# A nanobody against the acyl carrier protein of Dickeya

The target is an acyl carrier protein from Dickeya: MMSINHVETQILHHWRDIMKNAELNAMDSFLTQGGNSLHLIKLAALLSKTLDQHVSPGEIFAAGSVRHLAQHLMEKAQ

The starting nanobody, numbered sequentially along its chain: EVQLVESGGGLVQAGGSLRLSCVASGITLSNRVTAWYRQPPGNERDWVATIYRTILFYADSVKGRFTVSRDNAKNTLYLQMNSLEPEDTATYYCWDTLERIWGQGTLVTVSS

Structure prediction before any mutation:
């Protein structure tokens, strides 16, 4: 069973990998940490595959951080 | 205080069009990530569209039918909805990512 903490950890792991920055935290803003639209498009594609759940880049932009994105995706799956 | 106020909802027949507005006060919408969400009856809010500067994203279910735009002079976010389907029936909310606030919503009912 997937928990919100597990989803958050997966999102954070992928974002850290995409950004090549292990110091990113779940509350860091996607936009203020040097990310660009291409990074978040890549994140959306990877999450769609690994979470077996449709994730659009627009959702990532609107969520604003890893923690908020995890909350959004868990609510959406209900 | 920061407020978002949606309007423009109503009853429309399938195939019809509506334009929703979201007037912001207490913040300036330019250069912000803002979005439209919708909540169908008995379901969770679902993402519809995002605008950030000139970058636009749409949910697959609305691509080609809905257009998001912003009028900076009026501090207003718009959602133009064309070719409406009964499945588009929902309360529509605008969202500001930085302030993390919702408007009160505007109800759209699409009848067949």
């Amino acid at each position: 069973m997937m928990s919100i903490n597990h989803v958050e950890t997966q999102i954070l792991h992928h974002w850290r990998d995409i950004m090549k920055n292990a110091e990113l935290n779940a509350m860091d803003s996607f936009l203020t940490q040097g990310g660009n639209s291409l990074h978040l498009i890549k994140l959306a594609a990877l999450l769609s595959k690994t979470l077996d759940q449709h994730v659009s880049p627009g959702e990532i932009f609107a969520a604003g951080s890893v923690r908020h994105l995890a909350q959004h995706l868990m609510e959406k799956a209900q | 205080e920061v407020q978002l106020v949606e309007s423009g909802g109503g009853l429309v027949q399938a195939g019809g069009s509506l334009r929703l507005s979201c007037v912001a006060s207490g913040i300036t919408l330019s250069n912000r990530v803002t979005a439209w969400y919708r909540q169908p009856p008995g379901n969770e809010r679902d993402w519809v569209a995002t605008i950030y500067r000139t970058i636009l994203f749409y949910a697959d279910s609305v691509k080609g039918r809905f257009t998001v735009s912003r009028d900076n002079a009026k501090n207003t976010l718009y959602l133009q909805m064309n070719s409406l389907e009964p499945e588009d029936t929902a309360t529509y909310y605008c969202w500001d990512t930085l302030e993390r606030i919702w408007g009160q919503g505007t109800l759209v009912t699409v009848s067949s």

All the structures and binding effects we discuss are computed, and none has been measured.

## CDR3 and the surface around target Ala62

We begin with E99D, which shortens an acidic residue in the binder's CDR3. Glu99 has no lasting contact with the target. Predicted affinity is higher, and this variant becomes the parent sequence. Asp99 makes no lasting contact either, so the interface offers no direct explanation.

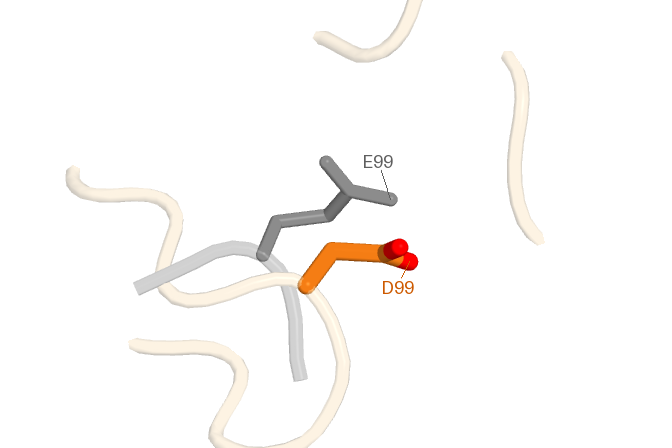
E99D, with no target residue near enough to draw; in the close-ups, old side chains are gray, new ones orange and target residues blue. Throughout, dashed lines are the polar contacts of just the one model drawn; the text counts only contacts that most of the models share.

Now take A35V+F57T+T97I. The binder's Ala35 grazes target Ala62, its Phe57 rests against target Pro57, Gly58 and Phe61, and its Thr97 both packs against Ala62 and hydrogen-bonds to that residue's backbone. The variant underperforms badly in silico, and no reliable pose emerges. Crowding, a lost ring or a lost hydroxyl could each be responsible.

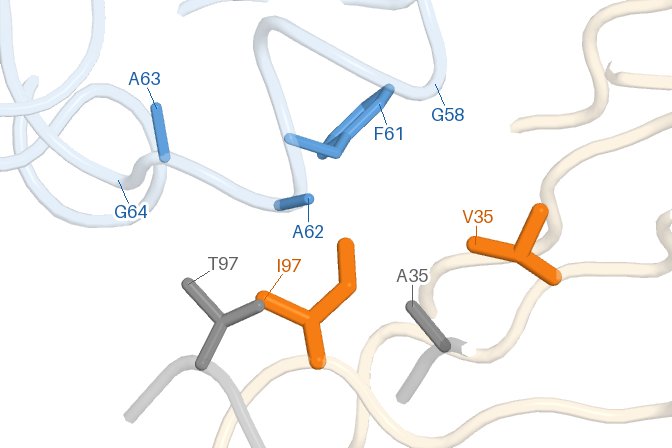
T97I and A35V beside target Gly58, Phe61, Ala62, Ala63 and Gly64.

A35P changes only the CDR1 alanine that brushes target Ala62. Predicted affinity is much lower, and the complex cannot be modelled with confidence. Proline restricts the backbone and lacks an amide hydrogen, so it may distort the strand supporting the binding face.

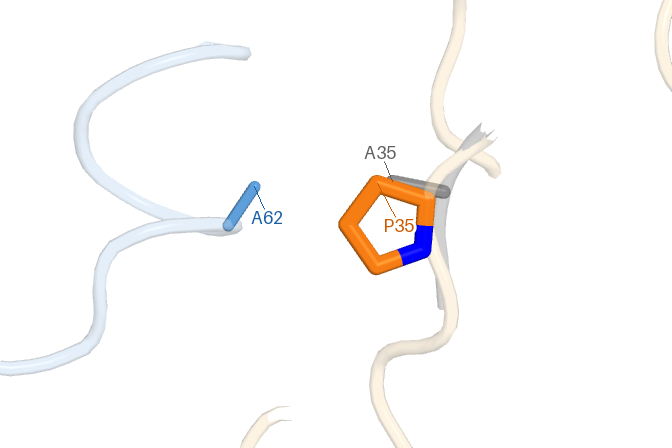
A35P overlaid on the parent's pose, with target Ala62.

With T97H, an imidazole ring replaces the binder threonine that hydrogen-bonds to the backbone of target Ala62. This variant falls far behind the parent sequence in silico, without a dependable pose. Histidine can form hydrogen bonds, but it is probably too large to do so this close to the target's main chain.

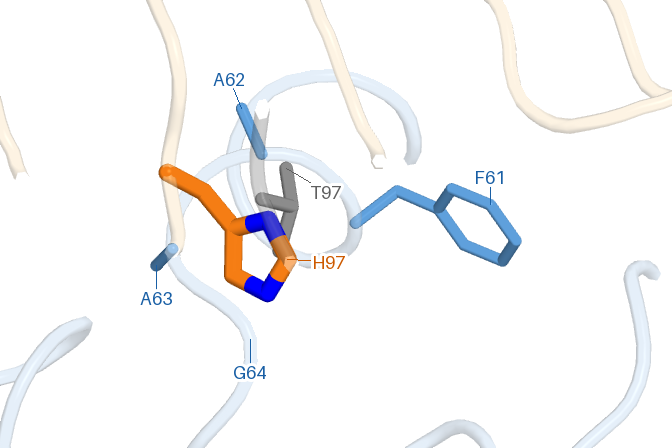
T97H beside target Phe61, Ala62, Ala63 and Gly64.

T97N offers target Ala62 a smaller polar group, an amide, in place of that same threonine. The result is a far lower predicted affinity and an uncertain pose. Polarity alone seems insufficient: threonine's compact, branched shape may be what lets it pack and hydrogen-bond at once.

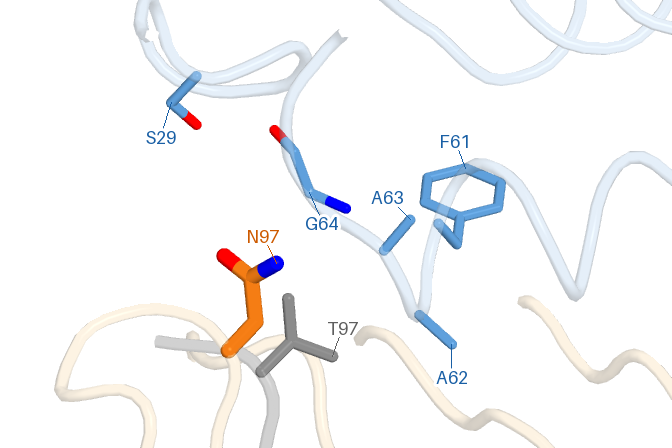
T97N with target Ser29, Phe61, Ala62, Ala63 and Gly64.

Further along CDR3 comes R100Y. The binder's Arg100 hydrogen-bonds to the backbone of target Ala63 and to His68, and also lies against that histidine. In silico, the variant underperforms by a wide margin, and its placement on the target is unresolved. Tyrosine could in principle stack on a histidine, but it likely cannot reproduce arginine's flexible reach and spread of hydrogen-bond donors.

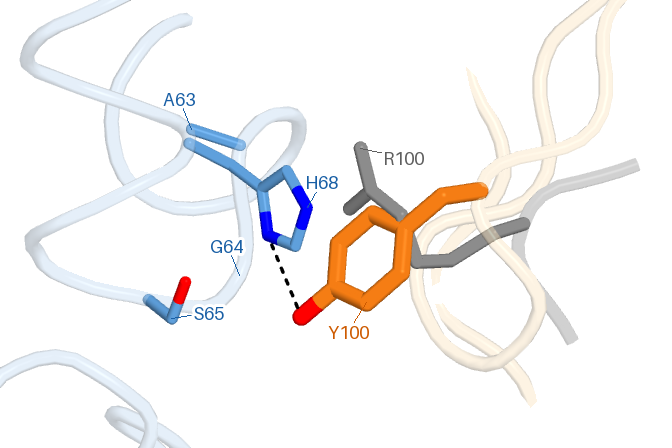
R100Y near target Ala63, Gly64, Ser65 and His68.

## The loop margins and the patch at target Phe61

The parent sequence still carries only E99D when we try T34N. The binder's Thr34, in CDR1, does not consistently touch the target. The variant outperforms its parent in silico, and Asn34 is carried forward. It too stays clear of the target, so any benefit is presumably indirect, perhaps through the positioning of its neighbors Val33 and Ala35.

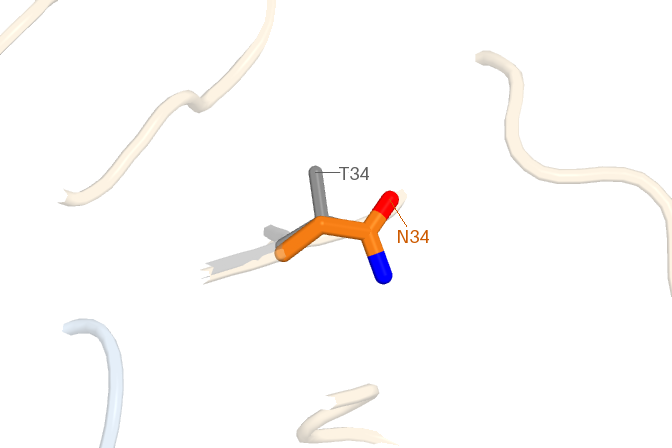
T34N, with no target residue close enough to be shown.

N31D+T54S+L98E makes a substitution in each CDR, all at binder positions without persistent target contacts. Predicted affinity is substantially lower, and no trustworthy pose is found. The contacts do not explain this. The added negative charges or altered loop shapes might matter, but we cannot single out a substitution.

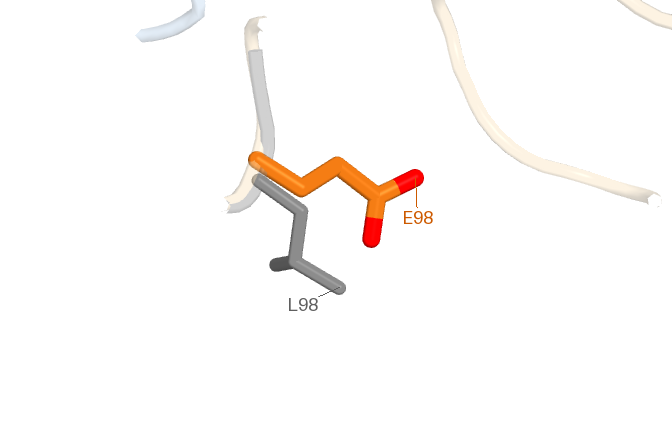
L98E overlaid on the parent's pose, with no target residue in drawing range.

Consider V33F+F57L+T97V. The binder's Val33 packs against target Phe61, its Phe57 covers Pro57, Gly58 and Phe61, and its Thr97 engages Ala62. The combination does far worse in silico and leaves the binding geometry uncertain. A new ring at 33 may crowd Phe61, leucine offers less surface at 57, and valine keeps threonine's shape without its hydroxyl. Any of these could contribute.

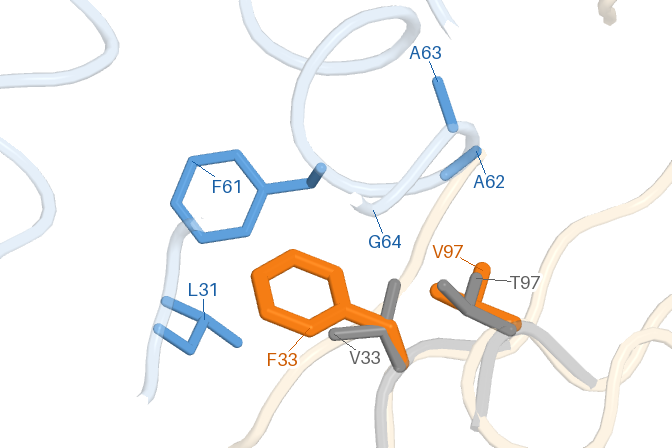
T97V and V33F overlaid on the parent's pose, with target Leu31, Phe61, Ala62, Ala63 and Gly64.

Y52H+T54D+L56I lies entirely within CDR2. The binder's Tyr52 leans on target Leu31 and Phe61, while Thr54 and Leu56 have no regular partners on the target. Here predicted affinity is higher, and all three substitutions join the parent sequence. His52 keeps the contacts with Leu31 and Phe61, and Asp54 and Ile56 gain none. The smaller ring may sit more comfortably on this hydrophobic patch, or the other changes may favor a useful loop shape; the variant cannot tell us which.

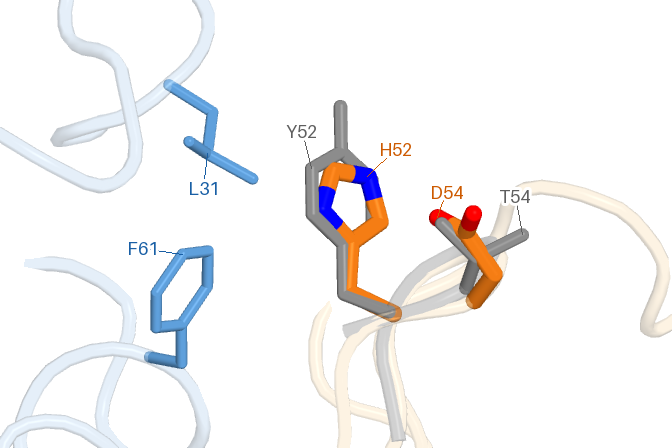
Y52H and T54D, shown with target Leu31 and Phe61.

A35Q puts a long polar side chain where the binder's alanine just reaches target Ala62. It underperforms heavily in silico, with no well-defined pose. Glutamine probably lacks room here. Together with the proline result, this suggests that position 35 needs a small residue with an ordinary backbone.

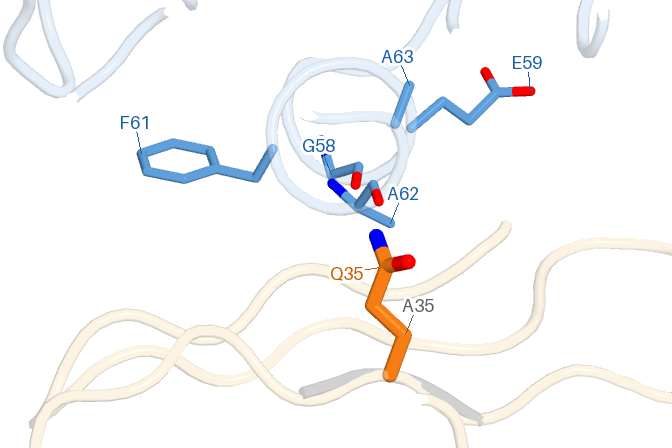
A35Q overlaid on the parent's pose, among target Gly58, Glu59, Phe61, Ala62 and Ala63.

N31D+H52Y+D99E restores two starting residues and adds an acid to CDR1. Of the binder residues replaced, only His52 steadily touches the target, at Leu31 and Phe61. Predicted affinity ends up far lower, and the pose is unreliable. The reversions may undo earlier gains, yet the starting design engages the target with both Tyr52 and Glu99. That casts suspicion on Asp31, shared with N31D+T54S+L98E, although it is never tested alone.

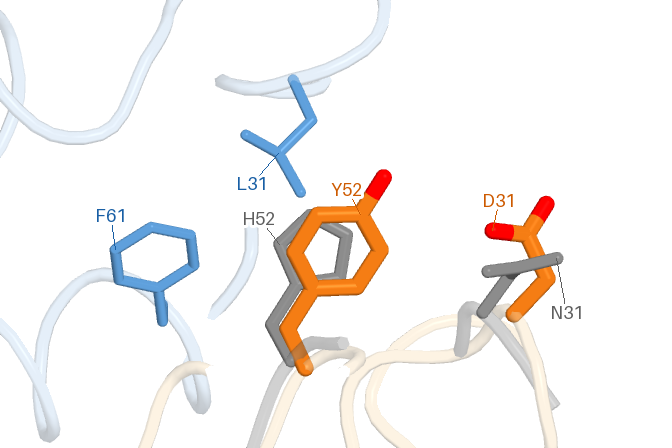
H52Y and N31D overlaid on the parent's pose, with target Leu31 and Phe61.

H52L+T97V+R100E alters the binder's contacts with target Leu31 and Phe61, with Ala62, and with Ala63 and His68, respectively. The parent sequence greatly outperforms it in silico, and no convincing complex is obtained. Glutamate cannot donate hydrogen bonds as arginine does, which is one plausible cause, but a ring and a hydroxyl disappear at the same time.

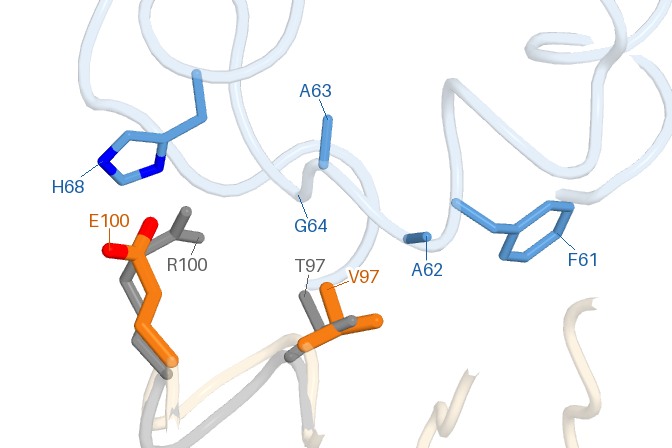
T97V and R100E overlaid on the parent's pose, with target Phe61, Ala62, Ala63, Gly64 and His68.

## The contacts at target Gly58 and His68

In T50G+F57I+T97I we meet the binder's Thr50, which packs against target Gly58 and hydrogen-bonds to its backbone. Phe57 also covers Gly58, along with Pro57 and Phe61, while Thr97 bonds to Ala62. Predicted affinity is dramatically lower, and the modelling yields no secure pose. Removing both hydroxyls and the ring probably weakens much of the binding face, though the individual effects are inseparable.

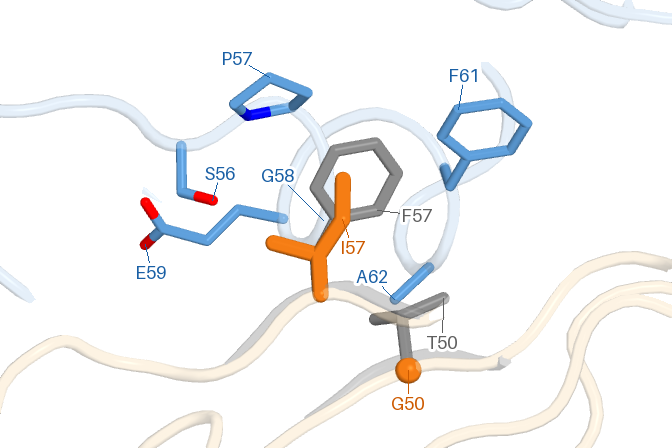
F57I and T50G overlaid on the parent's pose, with target Ser56 through Glu59, Phe61 and Ala62.

T50S removes just a methyl group from the binder threonine that meets target Gly58. The variant underperforms markedly in silico. Yet Ser50 retains both the backbone hydrogen bond and the packing against Gly58, so no lost contact accounts for the drop. The methyl may fill space beside the glycine or hold the hydroxyl in a favorable orientation.

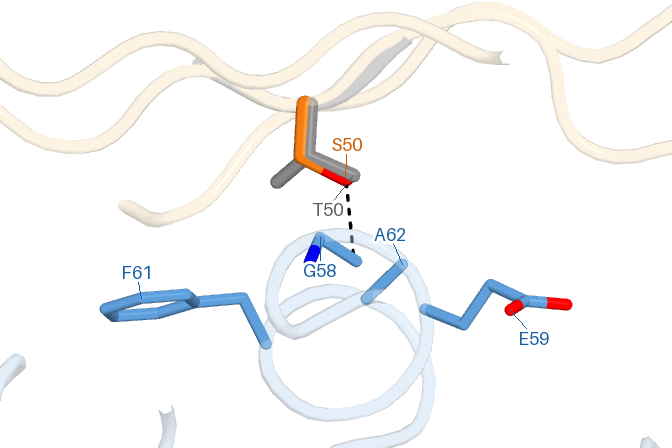
T50S beside target Gly58, Glu59, Phe61 and Ala62.

R100V installs a short hydrocarbon side chain in place of the binder arginine that reaches target Ala63 and His68. What follows is a much lower predicted affinity, with no credible pose. Valine's side chain has neither the length nor the donors for those interactions. Since tyrosine also fares poorly, bulk alone seems not to be what this position needs.

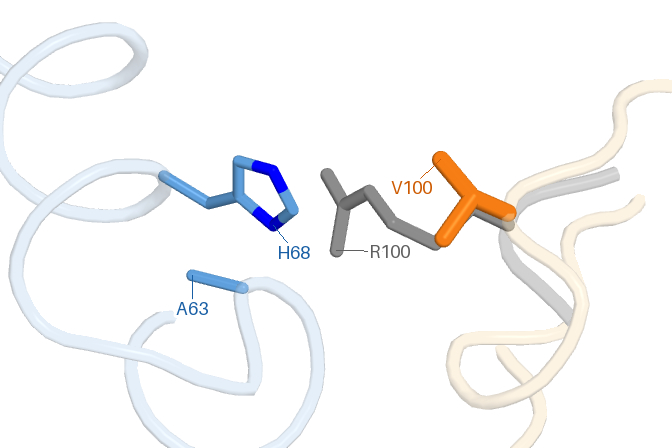
R100V with target Ala63 and His68.

F57S exchanges the binder's ring over target Pro57, Gly58 and Phe61 for a small polar group. In silico it trails the parent sequence by a long way, and its docking is indeterminate. A glycine leaves the helix surface open for a flat ring to lie on, and serine likely leaves that patch uncovered.

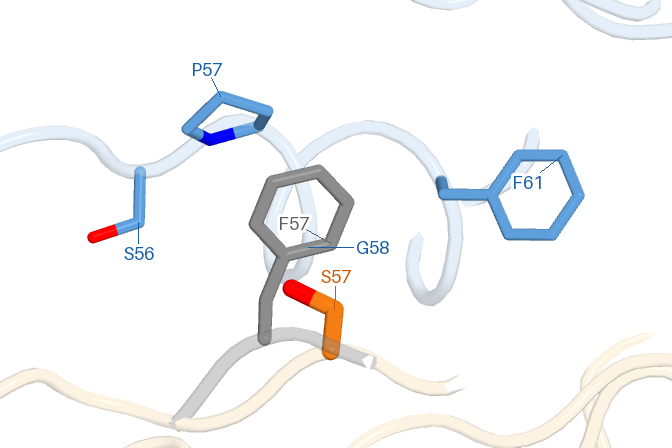
F57S next to target Ser56, Pro57, Gly58 and Phe61.

F57L keeps a hydrophobic side chain on the same patch of target Pro57, Gly58 and Phe61. Predicted affinity is far lower. Leu57 still touches each of these residues, so the difference presumably lies in the quality of the fit. Branched leucine may match this shallow surface less closely than a broad aromatic face does.

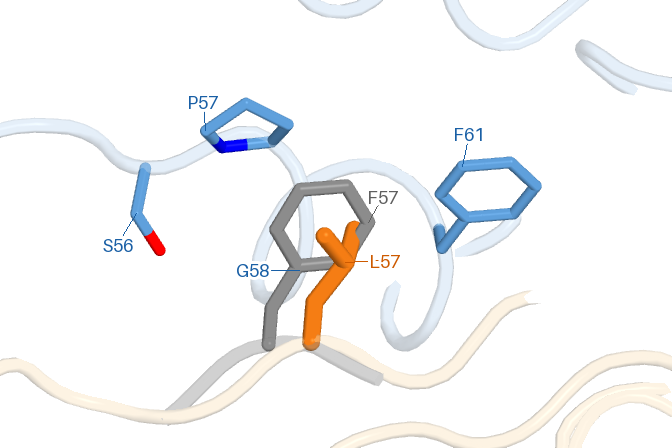
F57L next to target Ser56, Pro57, Gly58 and Phe61.

## The interface as a whole

The best design is T34N+Y52H+T54D+L56I+E99D, which far outperforms the starting nanobody in silico and has a confidently predicted interface.

Its sequence is: EVQLVESGGGLVQAGGSLRLSCVASGITLSNRVNAWYRQPPGNERDWVATIHRDIIFYADSVKGRFTVSRDNAKNTLYLQMNSLEPEDTATYYCWDTLDRIWGQGTLVTVSS

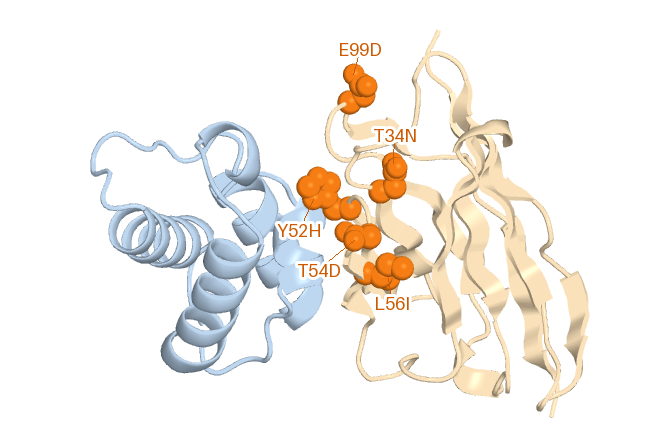
The final complex, with the target in pale blue, the binder in pale orange and the side chains that differ from the start as orange spheres.

So what does this target want? The predictions favor a binder that fits closely along the helix from target Pro57 to Ala63 and hydrogen-bonds to its backbone. They favor compact, branched threonines at binder positions 50 and 97, facing Gly58 and Ala62, and a flat phenylalanine at 57 over Pro57, Gly58 and Phe61. Position 100 suits a long hydrogen-bond donor, arginine, reaching Ala63 and His68, and position 35 suits a small alanine.

The binder's His52 covers target Leu31 and Phe61, with Val33 also against Phe61, though neither position is varied alone. Binder Tyr37 and Trp95 meet Ala62, and Trp47 spans Ser56, Gly58 and Glu59. These remain untested.

The predictions argue against proline or extra bulk at 35, against replacing Thr97 or Arg100, and against even the conservative T50S and F57L. Acidic residues at 31 and 98 are suspect, but only on the evidence of combinations. What they favor is keeping the central contacts intact and exploring cautiously around them, since every retained substitution except Y52H lies at a position with no lasting target contact.